Substitutions in a minibinder against a GNAT family acetyltransferase

The target is a GNAT family N-acetyltransferase from Gammaproteobacteria: MWTSWTLLGFGVWVIQCKDTQAIVGTCGFWQGYGWPRELTWWILPEFRGQGIATEASLCAIDHAYNQWHWERVETYMNDNNNAARALVEKLGGEIIHRARFSDGLERNVYHLPNTR

The starting binder is a 70-residue miniprotein: NDDDEDEENERKIREAAELLQELGAEAKAAGKKHPDLVLQAPDGTDKPLPPSPKAAALMQLIRSIKDYKQ

Backbone model:
Amino acid sequence: MWTSWTLLGFGVWVIQCKDTQAIVGTCGFWQGYGWPRELTWWILPEFRGQGIATEASLCAIDHAYNQWHWERVETYMNDNNNAARALVEKLGGEIIHRARFSDGLERNVYHLPNTR
Amino acid sequence: NDDDEDEENERKIREAAELLQELGAEAKAAGKKHPDLVLQAPDGTDKPLPPSPKAAALMQLIRSIKDYKQ
Repeated sequence: MWTSWTLLGFGVWVIQCKDTQAIVGTCGFWQGYGWPRELTWWILPEFRGQGIATEASLCAIDHAYNQWHWERVETYMNDNNNAARALVEKLGGEIIHRARFSDGLERNVYHLPNTR
Repeated sequence: NDDDEDEENERKIREAAELLQELGAEAKAAGKKHPDLVLQAPDGTDKPLPPSPKAAALMQLIRSIKDYKQ
């Protein structure tokens, strides 16, 4: 299944499935006010479990390293987000530190490798 | 209570889905046809351009949903 991407005017893309033309989620990079920049994704519930977030995240990471020439790609998630942790580990992510965020919660911060 | 939080989360999901469909249709209508297009900011910086008000609203909403990053 090939997924096409459309730029939203910032570092986050809309994910569209080529076969059906369905818009199924977002993936890319976001920096909330007062937060570190993060790899981010959100797949509509009915489209989850099909590897879409993995495929989209690989593309986004590759773009950041090889088109934007970023020195690092990082993300973080709440400790109870098992799906996000599994995806990040599948992408080769490793914990680089644990931080307290402005909402008072602590989270592991993951580095995502350049696989090229 | 838990029921109220679940209803609020479900409402946020529906609103996010609607905004996402609108943004996807707008991008398509704007003639961005390359299926694998992954573009940088026009000035070549590693910072994204400020999003449109609708795109910013979508991201702020998505980040508040319980299943963010799923």

At the outset, the binder's two helices lie against a largely nonpolar target surface that includes Phe10, Val12, Ile23, Trp30 and Trp42, while its tail reaches the target's Glu38, Trp41 and Arg48. All structures and effects on binding described here are computed, and none has been tested by experiment.

Round 1 makes S52T in a binder loop, where Ser52 has no lasting contact with the target. Does an added methyl group matter? The variant ranks about level with the start, which remains the running best. The binder settles somewhat differently, but Thr52 finds no steady partner either.

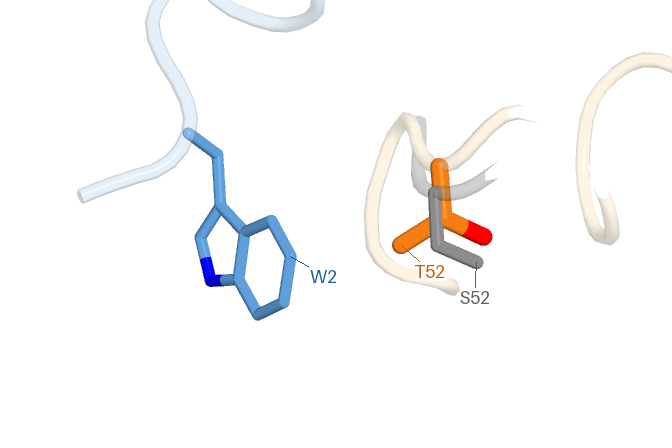
S52T near the target's Trp2, with the old side chain in gray, the new one in orange and target residues in blue. Only one of the repeated predictions is pictured each time, with dashes for its possible hydrogen bonds; a bond that most other predictions lack is treated as absent in the text.

In the binder's second helix, Arg63 rests against the target's Trp30 and forms a salt bridge with its Glu38. What does R63K do in round 2? The ranking hardly moves, and the substitution is dropped. Lysine keeps the salt bridge without touching Trp30, suggesting that the ring contact adds little.

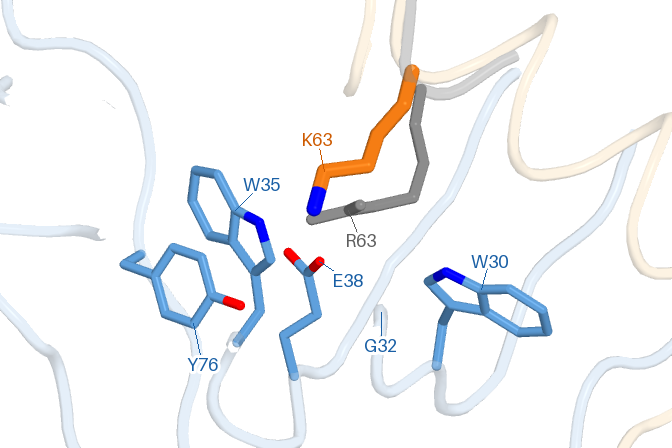
R63K with the target's Trp30, Trp35 and Glu38.

Round 3 tries L58R/K69M. Binder Leu58 only grazes the target's Thr26, whereas Lys69 pairs with the target's Glu38 and hydrogen bonds to its Thr75 and the backbone of Leu39, Trp41, Tyr76 and Asn81. How does the pair fare? It ranks far lower and is discarded. The variant cannot be placed reliably on the target, so its contacts are unknown. Methionine lacks lysine's charged, hydrogen-bonding tip, a plausible cause, though Arg58 may contribute.

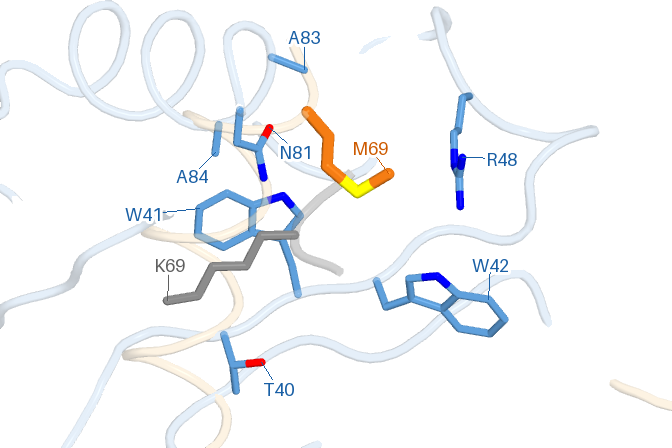
K69M, laid onto the earlier design's pose, with the target's Thr40, Trp41 and Asn81.

Round 4, L49F/K69F, replaces the same lysine along with binder Leu49, which brushes the target's Phe10. What do two aromatic rings bring? This variant ranks far below the running best. The binder moves, Phe49 has no steady contact, and Phe69 merely skims the target's Asn81. Neighboring binder residues Asp67 and Gln70 lose their bonds to the target's Arg48 and Ile43. Lys69 probably anchors the whole tail, although it is not changed alone.

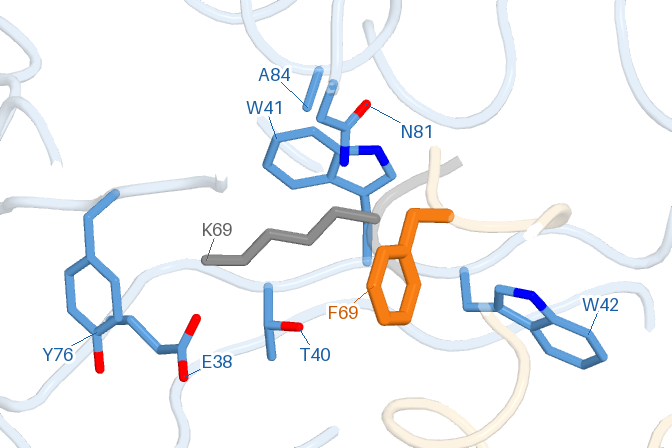
K69F with the target's Glu38, Trp41, Tyr76 and Asn81.

Binder Asp46, on a short strand, has no steady target contact, and Ile62 leans on the target's Trp42. What follows from D46L/I62L in round 5? The design ranks higher and becomes the running best. In a rearranged complex, Leu46 nestles against the target's Trp13, Ile15 and Ala56, and binder Leu37 reaches the target's Trp13, Cys59 and His63. Leu62 still meets Trp42. Covering a nonpolar patch that suits leucine better than aspartate is the likely benefit, but the two substitutions are not separated.

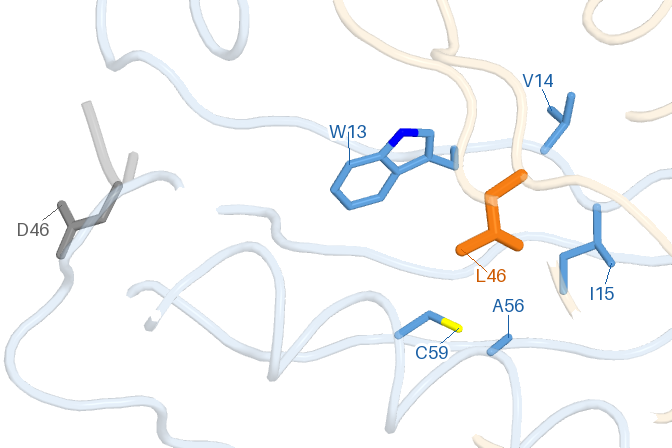
D46L, with the old binder laid onto the new pose, beside the target's Trp13, Ile15 and Ala56.

Binder Asp43 now touches the target's Lys18 and shares a backbone hydrogen bond with it, while lying near the like charge of target Asp19. How does D43V do in round 6? It ranks about the same and is not kept. Valine only brushes the target's Cys17 and Lys18, so relief from repulsion may be offset by the lost bond.

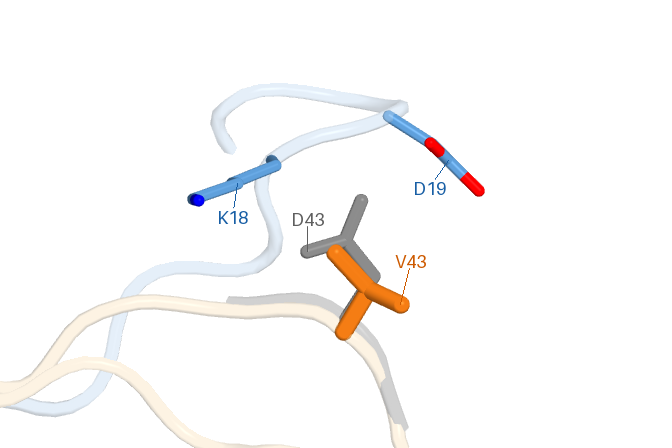
D43V with the target's Lys18 and Asp19.

Round 7 makes A16F/L20A in the binder's first helix, where Ala16 touches the target's Trp42 and Leu20 covers its Ile23, Gly25 and Leu44. Can bulk move from one position to the other? The result ranks much lower and is set aside. Phe16 reaches the target's Gly25, Thr26, Trp42 and Leu44, but Ala20 scarcely reaches Ile23. The ring may crowd the helix, the lost leucine may leave a hollow, or both.

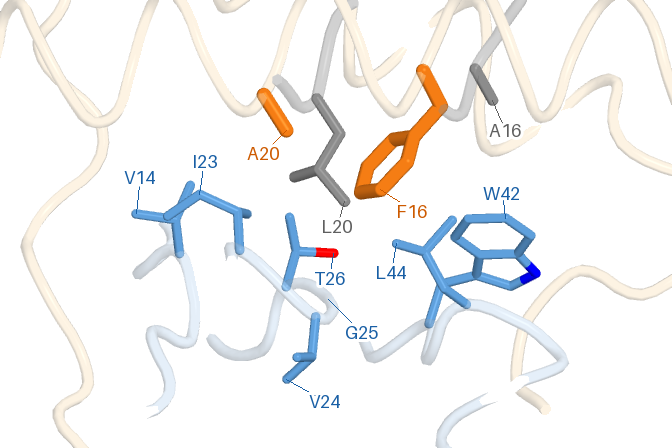
A16F/L20A with the target's Ile23, Gly25, Trp42 and Leu44.

Binder Pro42 sits against the target's Ile52, while Gln70 touches the target's Arg48 and Ala83 and bonds backbone to backbone with its Ile43. Where does P42D/Q70W land in round 8? It ranks higher, and both substitutions are carried forward. Asp42 forms a salt bridge with the target's Lys18, and the backbone of binder Ala41 gains a hydrogen bond to target Glu55. Trp70 keeps glutamine's partners. The new contacts point toward the loop around Asp42, without isolating its effect.

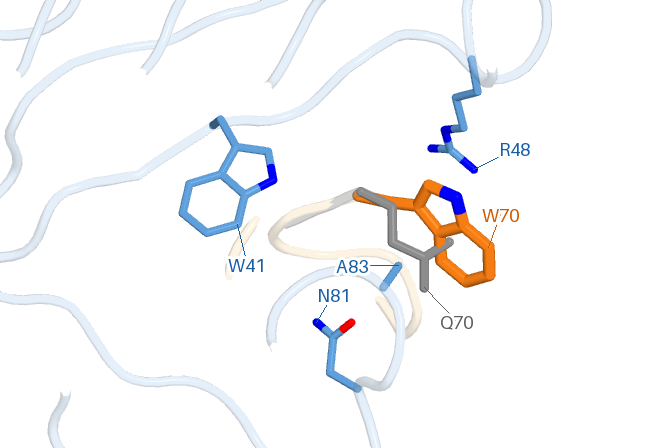
Q70W with the target's Trp41, Arg48 and Ala83.

Binder Leu46 now lies among the target's Trp13, Ile15, Ala56 and Cys59. What happens with L46S in round 9? The variant ranks far lower, so leucine stays. The binder is displaced, Ser46 just grazes the target's Trp68, and binder Leu37 leaves the target's Trp13 and Cys59. Serine, like the original aspartate, seems poorly suited to covering this greasy patch.

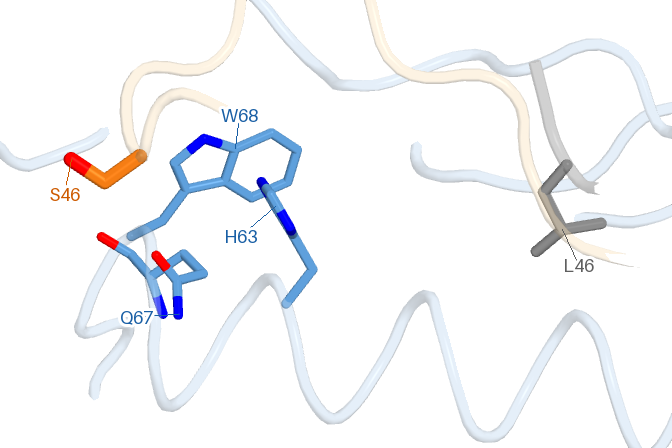
L46S, with the old binder laid onto the new pose, near the target's His63, Gln67 and Trp68.

Round 10 makes L39N in a binder loop, where Leu39 contacts the target's Glu55 and Cys59. Is a polar side chain of similar size equivalent? It ranks far lower and is rejected. Asn39 holds no steady contact, the binder repositions, and even its first helix loses contacts with the target's Ile23 and Leu44. Since size changes little, leucine's nonpolar character is probably what counts.

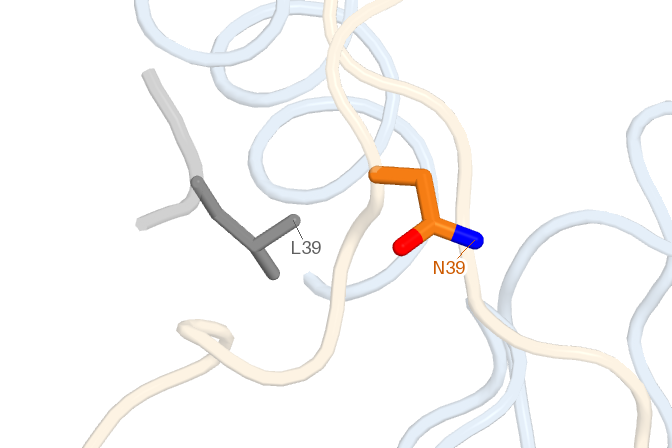
L39N, with the old binder laid onto the new pose and no target residue close enough to draw.

On the binder's strand, Gly44 makes only glancing contact with the target's Gln16, Cys17 and Lys18. What does G44V do in round 11? It ranks higher, giving a new running best. Val44 fits against the target's Ile15, Gln16 and Cys17. Binder Ala30 and His34 also gain contact with the target's Trp2, although Leu37 gives up its contacts with target Trp13 and Cys59. Valine probably fills empty space, and its branched side chain favors a strand shape more than flexible glycine does.

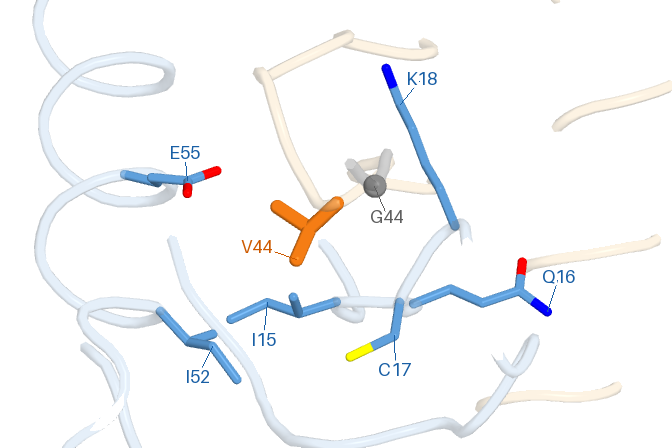
G44V with the target's Ile15, Gln16, Cys17 and Lys18.

Binder Gln40 hydrogen bonds to the target's Lys18, and Thr45 pairs its backbone with that of target Gln16. How does Q40M/T45H compare in round 12? It ranks level with the running best and is left behind. Met40 loses the bond and only skims the target's Cys59, while His45 keeps the pairing and touches Lys18. Small gains and losses may cancel.

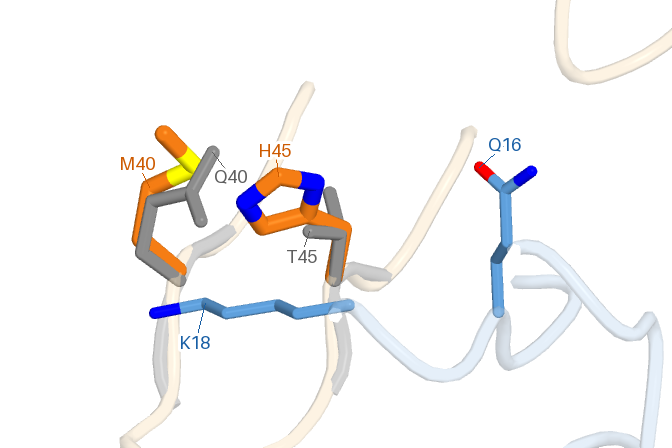
Q40M/T45H with the target's Gln16 and Lys18.

Round 13 tries M59F/W70Q. Binder Met59 touches the target's Val12, Trp30 and Thr40, and Trp70 lies against its Arg48 and Ala83. What is the effect? The ranking is essentially unchanged, and neither is adopted. Phe59 retains Val12 and Trp30 and trades target Thr40 for Thr26, so either large nonpolar residue appears to fit. Gln70 makes the same contacts as tryptophan.

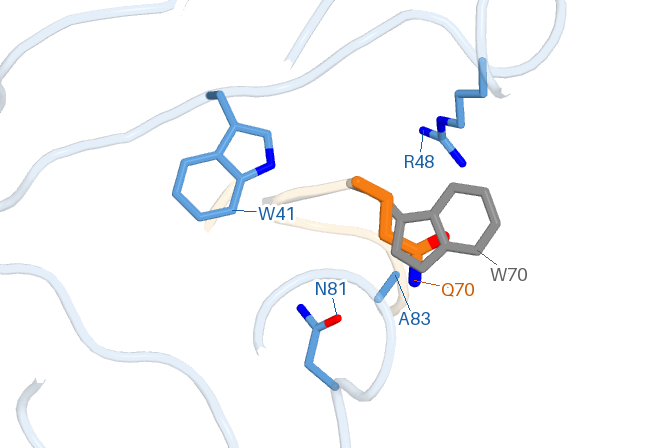
W70Q with the target's Trp41, Arg48 and Ala83.

Round 14, L58Q/W70L, changes that terminal tryptophan together with binder Leu58, still at the fringe of the target's Thr26. Does the ranking respond? It stays about where it was, as does the running best. Gln58 has no steady partner. Leu70 loses the target's Ala83 but retains its Arg48 and the backbone bond to Ile43, which needs no particular side chain.

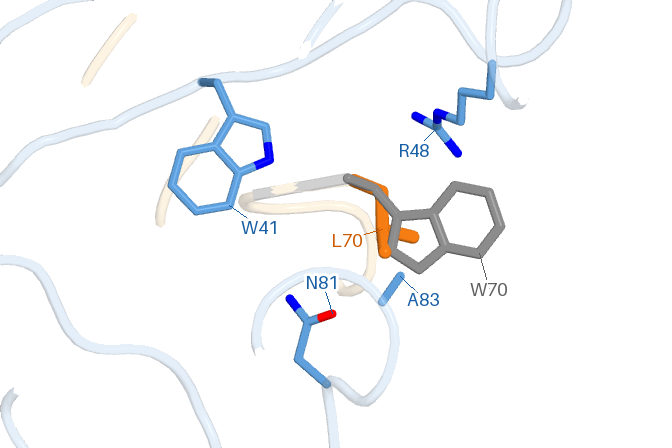
W70L with the target's Trp41, Arg48 and Ala83.

Binder Gln21 hydrogen bonds to the backbone of target Ile23, and Tyr68 to the target's Glu38 and Thr40. What comes of Q21M/Y68H in round 15? The pair ranks about the same and is not retained. Met21 rests against Ile23 instead, and His68 keeps only a backbone bond to the target's Asn81. The lost hydrogen bonds seem dispensable, unless methionine compensates.

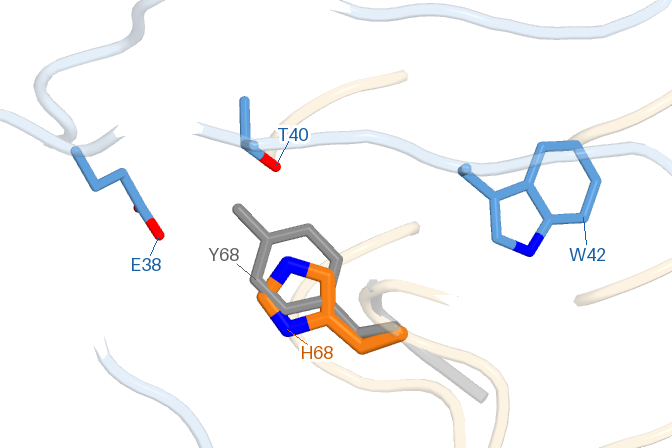
Y68H with the target's Glu38, Thr40 and Trp42.

In round 16, L58M alone alters the binder residue that brushes the target's Thr26. Does a more flexible side chain matter? It ranks neither higher nor lower, so Leu58 remains. Methionine touches Thr26 just as lightly, as expected at the edge of an interface.

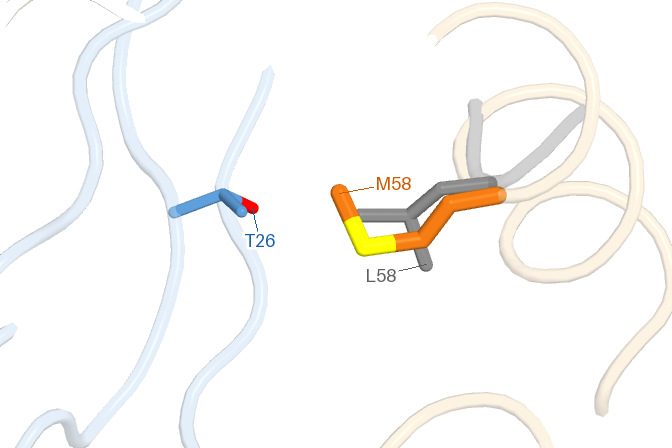
L58M with the target's Thr26.

Round 17 combines R63P/W70Q. Binder Arg63 now touches the target's Trp35 and pairs with its Glu38, while Trp70 still meets its Arg48 and Ala83. How does this rank? It comes out about even and is not taken up. Pro63 makes no steady contact, and Gln70 preserves the terminal ones. The salt bridge appears optional, and proline may be tolerated because it falls at the end of the helix.

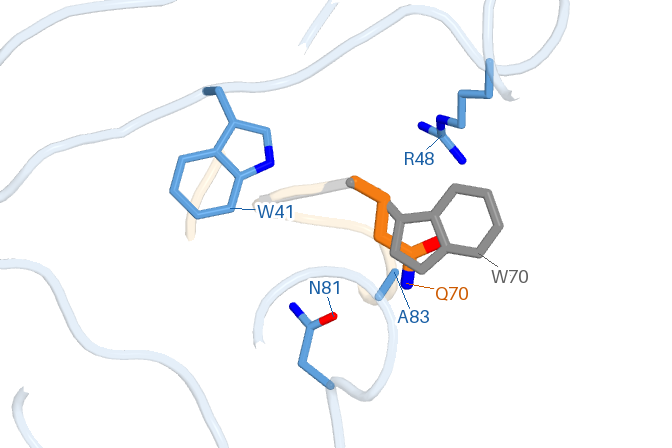
W70Q beside the target's Arg48, Asn81 and Ala83.

Binder Lys47 pairs its backbone with that of target Val14 and hydrogen bonds to target Gln16. What does K47F change in round 18? The variant ranks much like the running best, which stands. Phe47 keeps the backbone pairing and lies against Gln16, apparently an even exchange for the hydrogen bond.

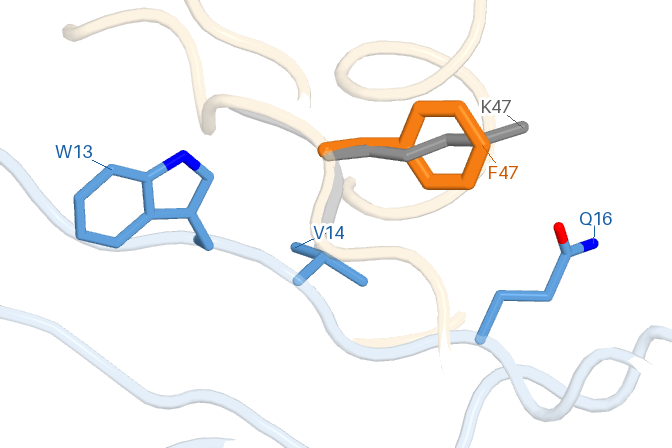
K47F with the target's Trp13, Val14 and Gln16.

Round 19 makes D42E/K47T, replacing that lysine and binder Asp42, whose contact is now a backbone hydrogen bond to the target's Glu55. Where does the pair fall? It ranks about the same and is not kept. Glu42 maintains its bond, and Thr47 still pairs with the target's Val14, though it loses Gln16. Both positions seem to work mainly through their backbones.

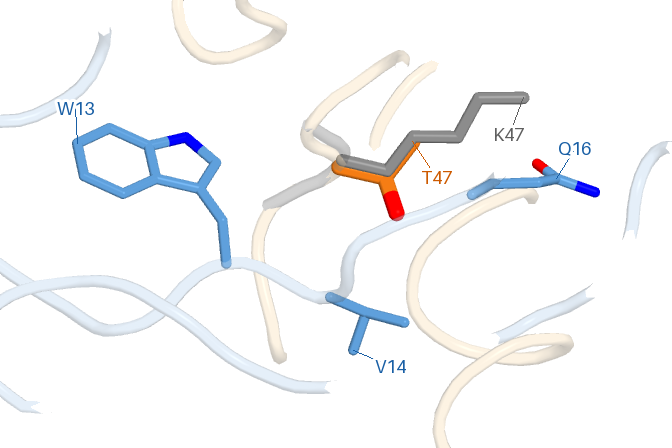
K47T with the target's Trp13, Val14 and Gln16.

The overall best is the design from round 11, carrying P42D/G44V/D46L/I62L/Q70W. It ranks far higher than the start, and its interface is predicted with confidence: NDDDEDEENERKIREAAELLQELGAEAKAAGKKHPDLVLQADDVTLKPLPPSPKAAALMQLLRSIKDYKW

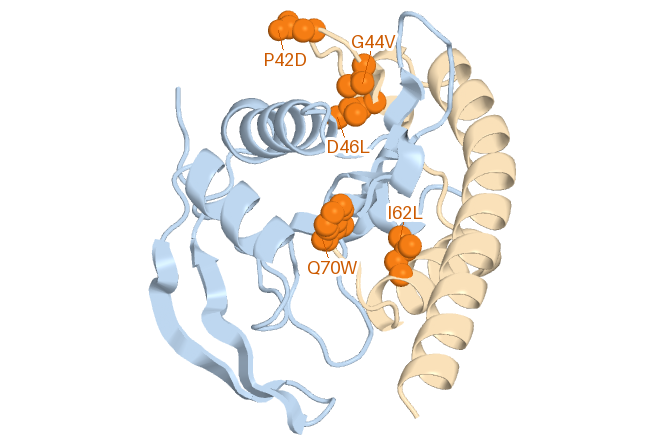
The final complex, with the target in pale blue, the binder in pale orange and the side chains that differ from the start as orange spheres.

For this target, the predictions favor a binder strand paired with the backbone of target residues Val12 to Lys18, backed by nonpolar side chains. Binder position 44 does better with valine than glycine, and leucines at 39 and 46 cover the patch around the target's Trp13 and Cys59. Small or polar replacements for those leucines are best avoided.

On the helices, the predictions favor keeping binder Ala16 small and Leu20 large, judging from their joint replacement, with bulky nonpolar residues at 59 and 62 facing the target's Trp30 and Trp42. In the tail they favor Lys69, whose charged tip meets the target's Glu38 and nearby backbone; both variants with a nonpolar residue there rank far lower, though each carries a second substitution. Binder positions 42, 43, 45, 47 and 70 appear to contribute largely through their backbones and accept other side chains, while the substitutions tried at 52 and 63 make little predicted difference.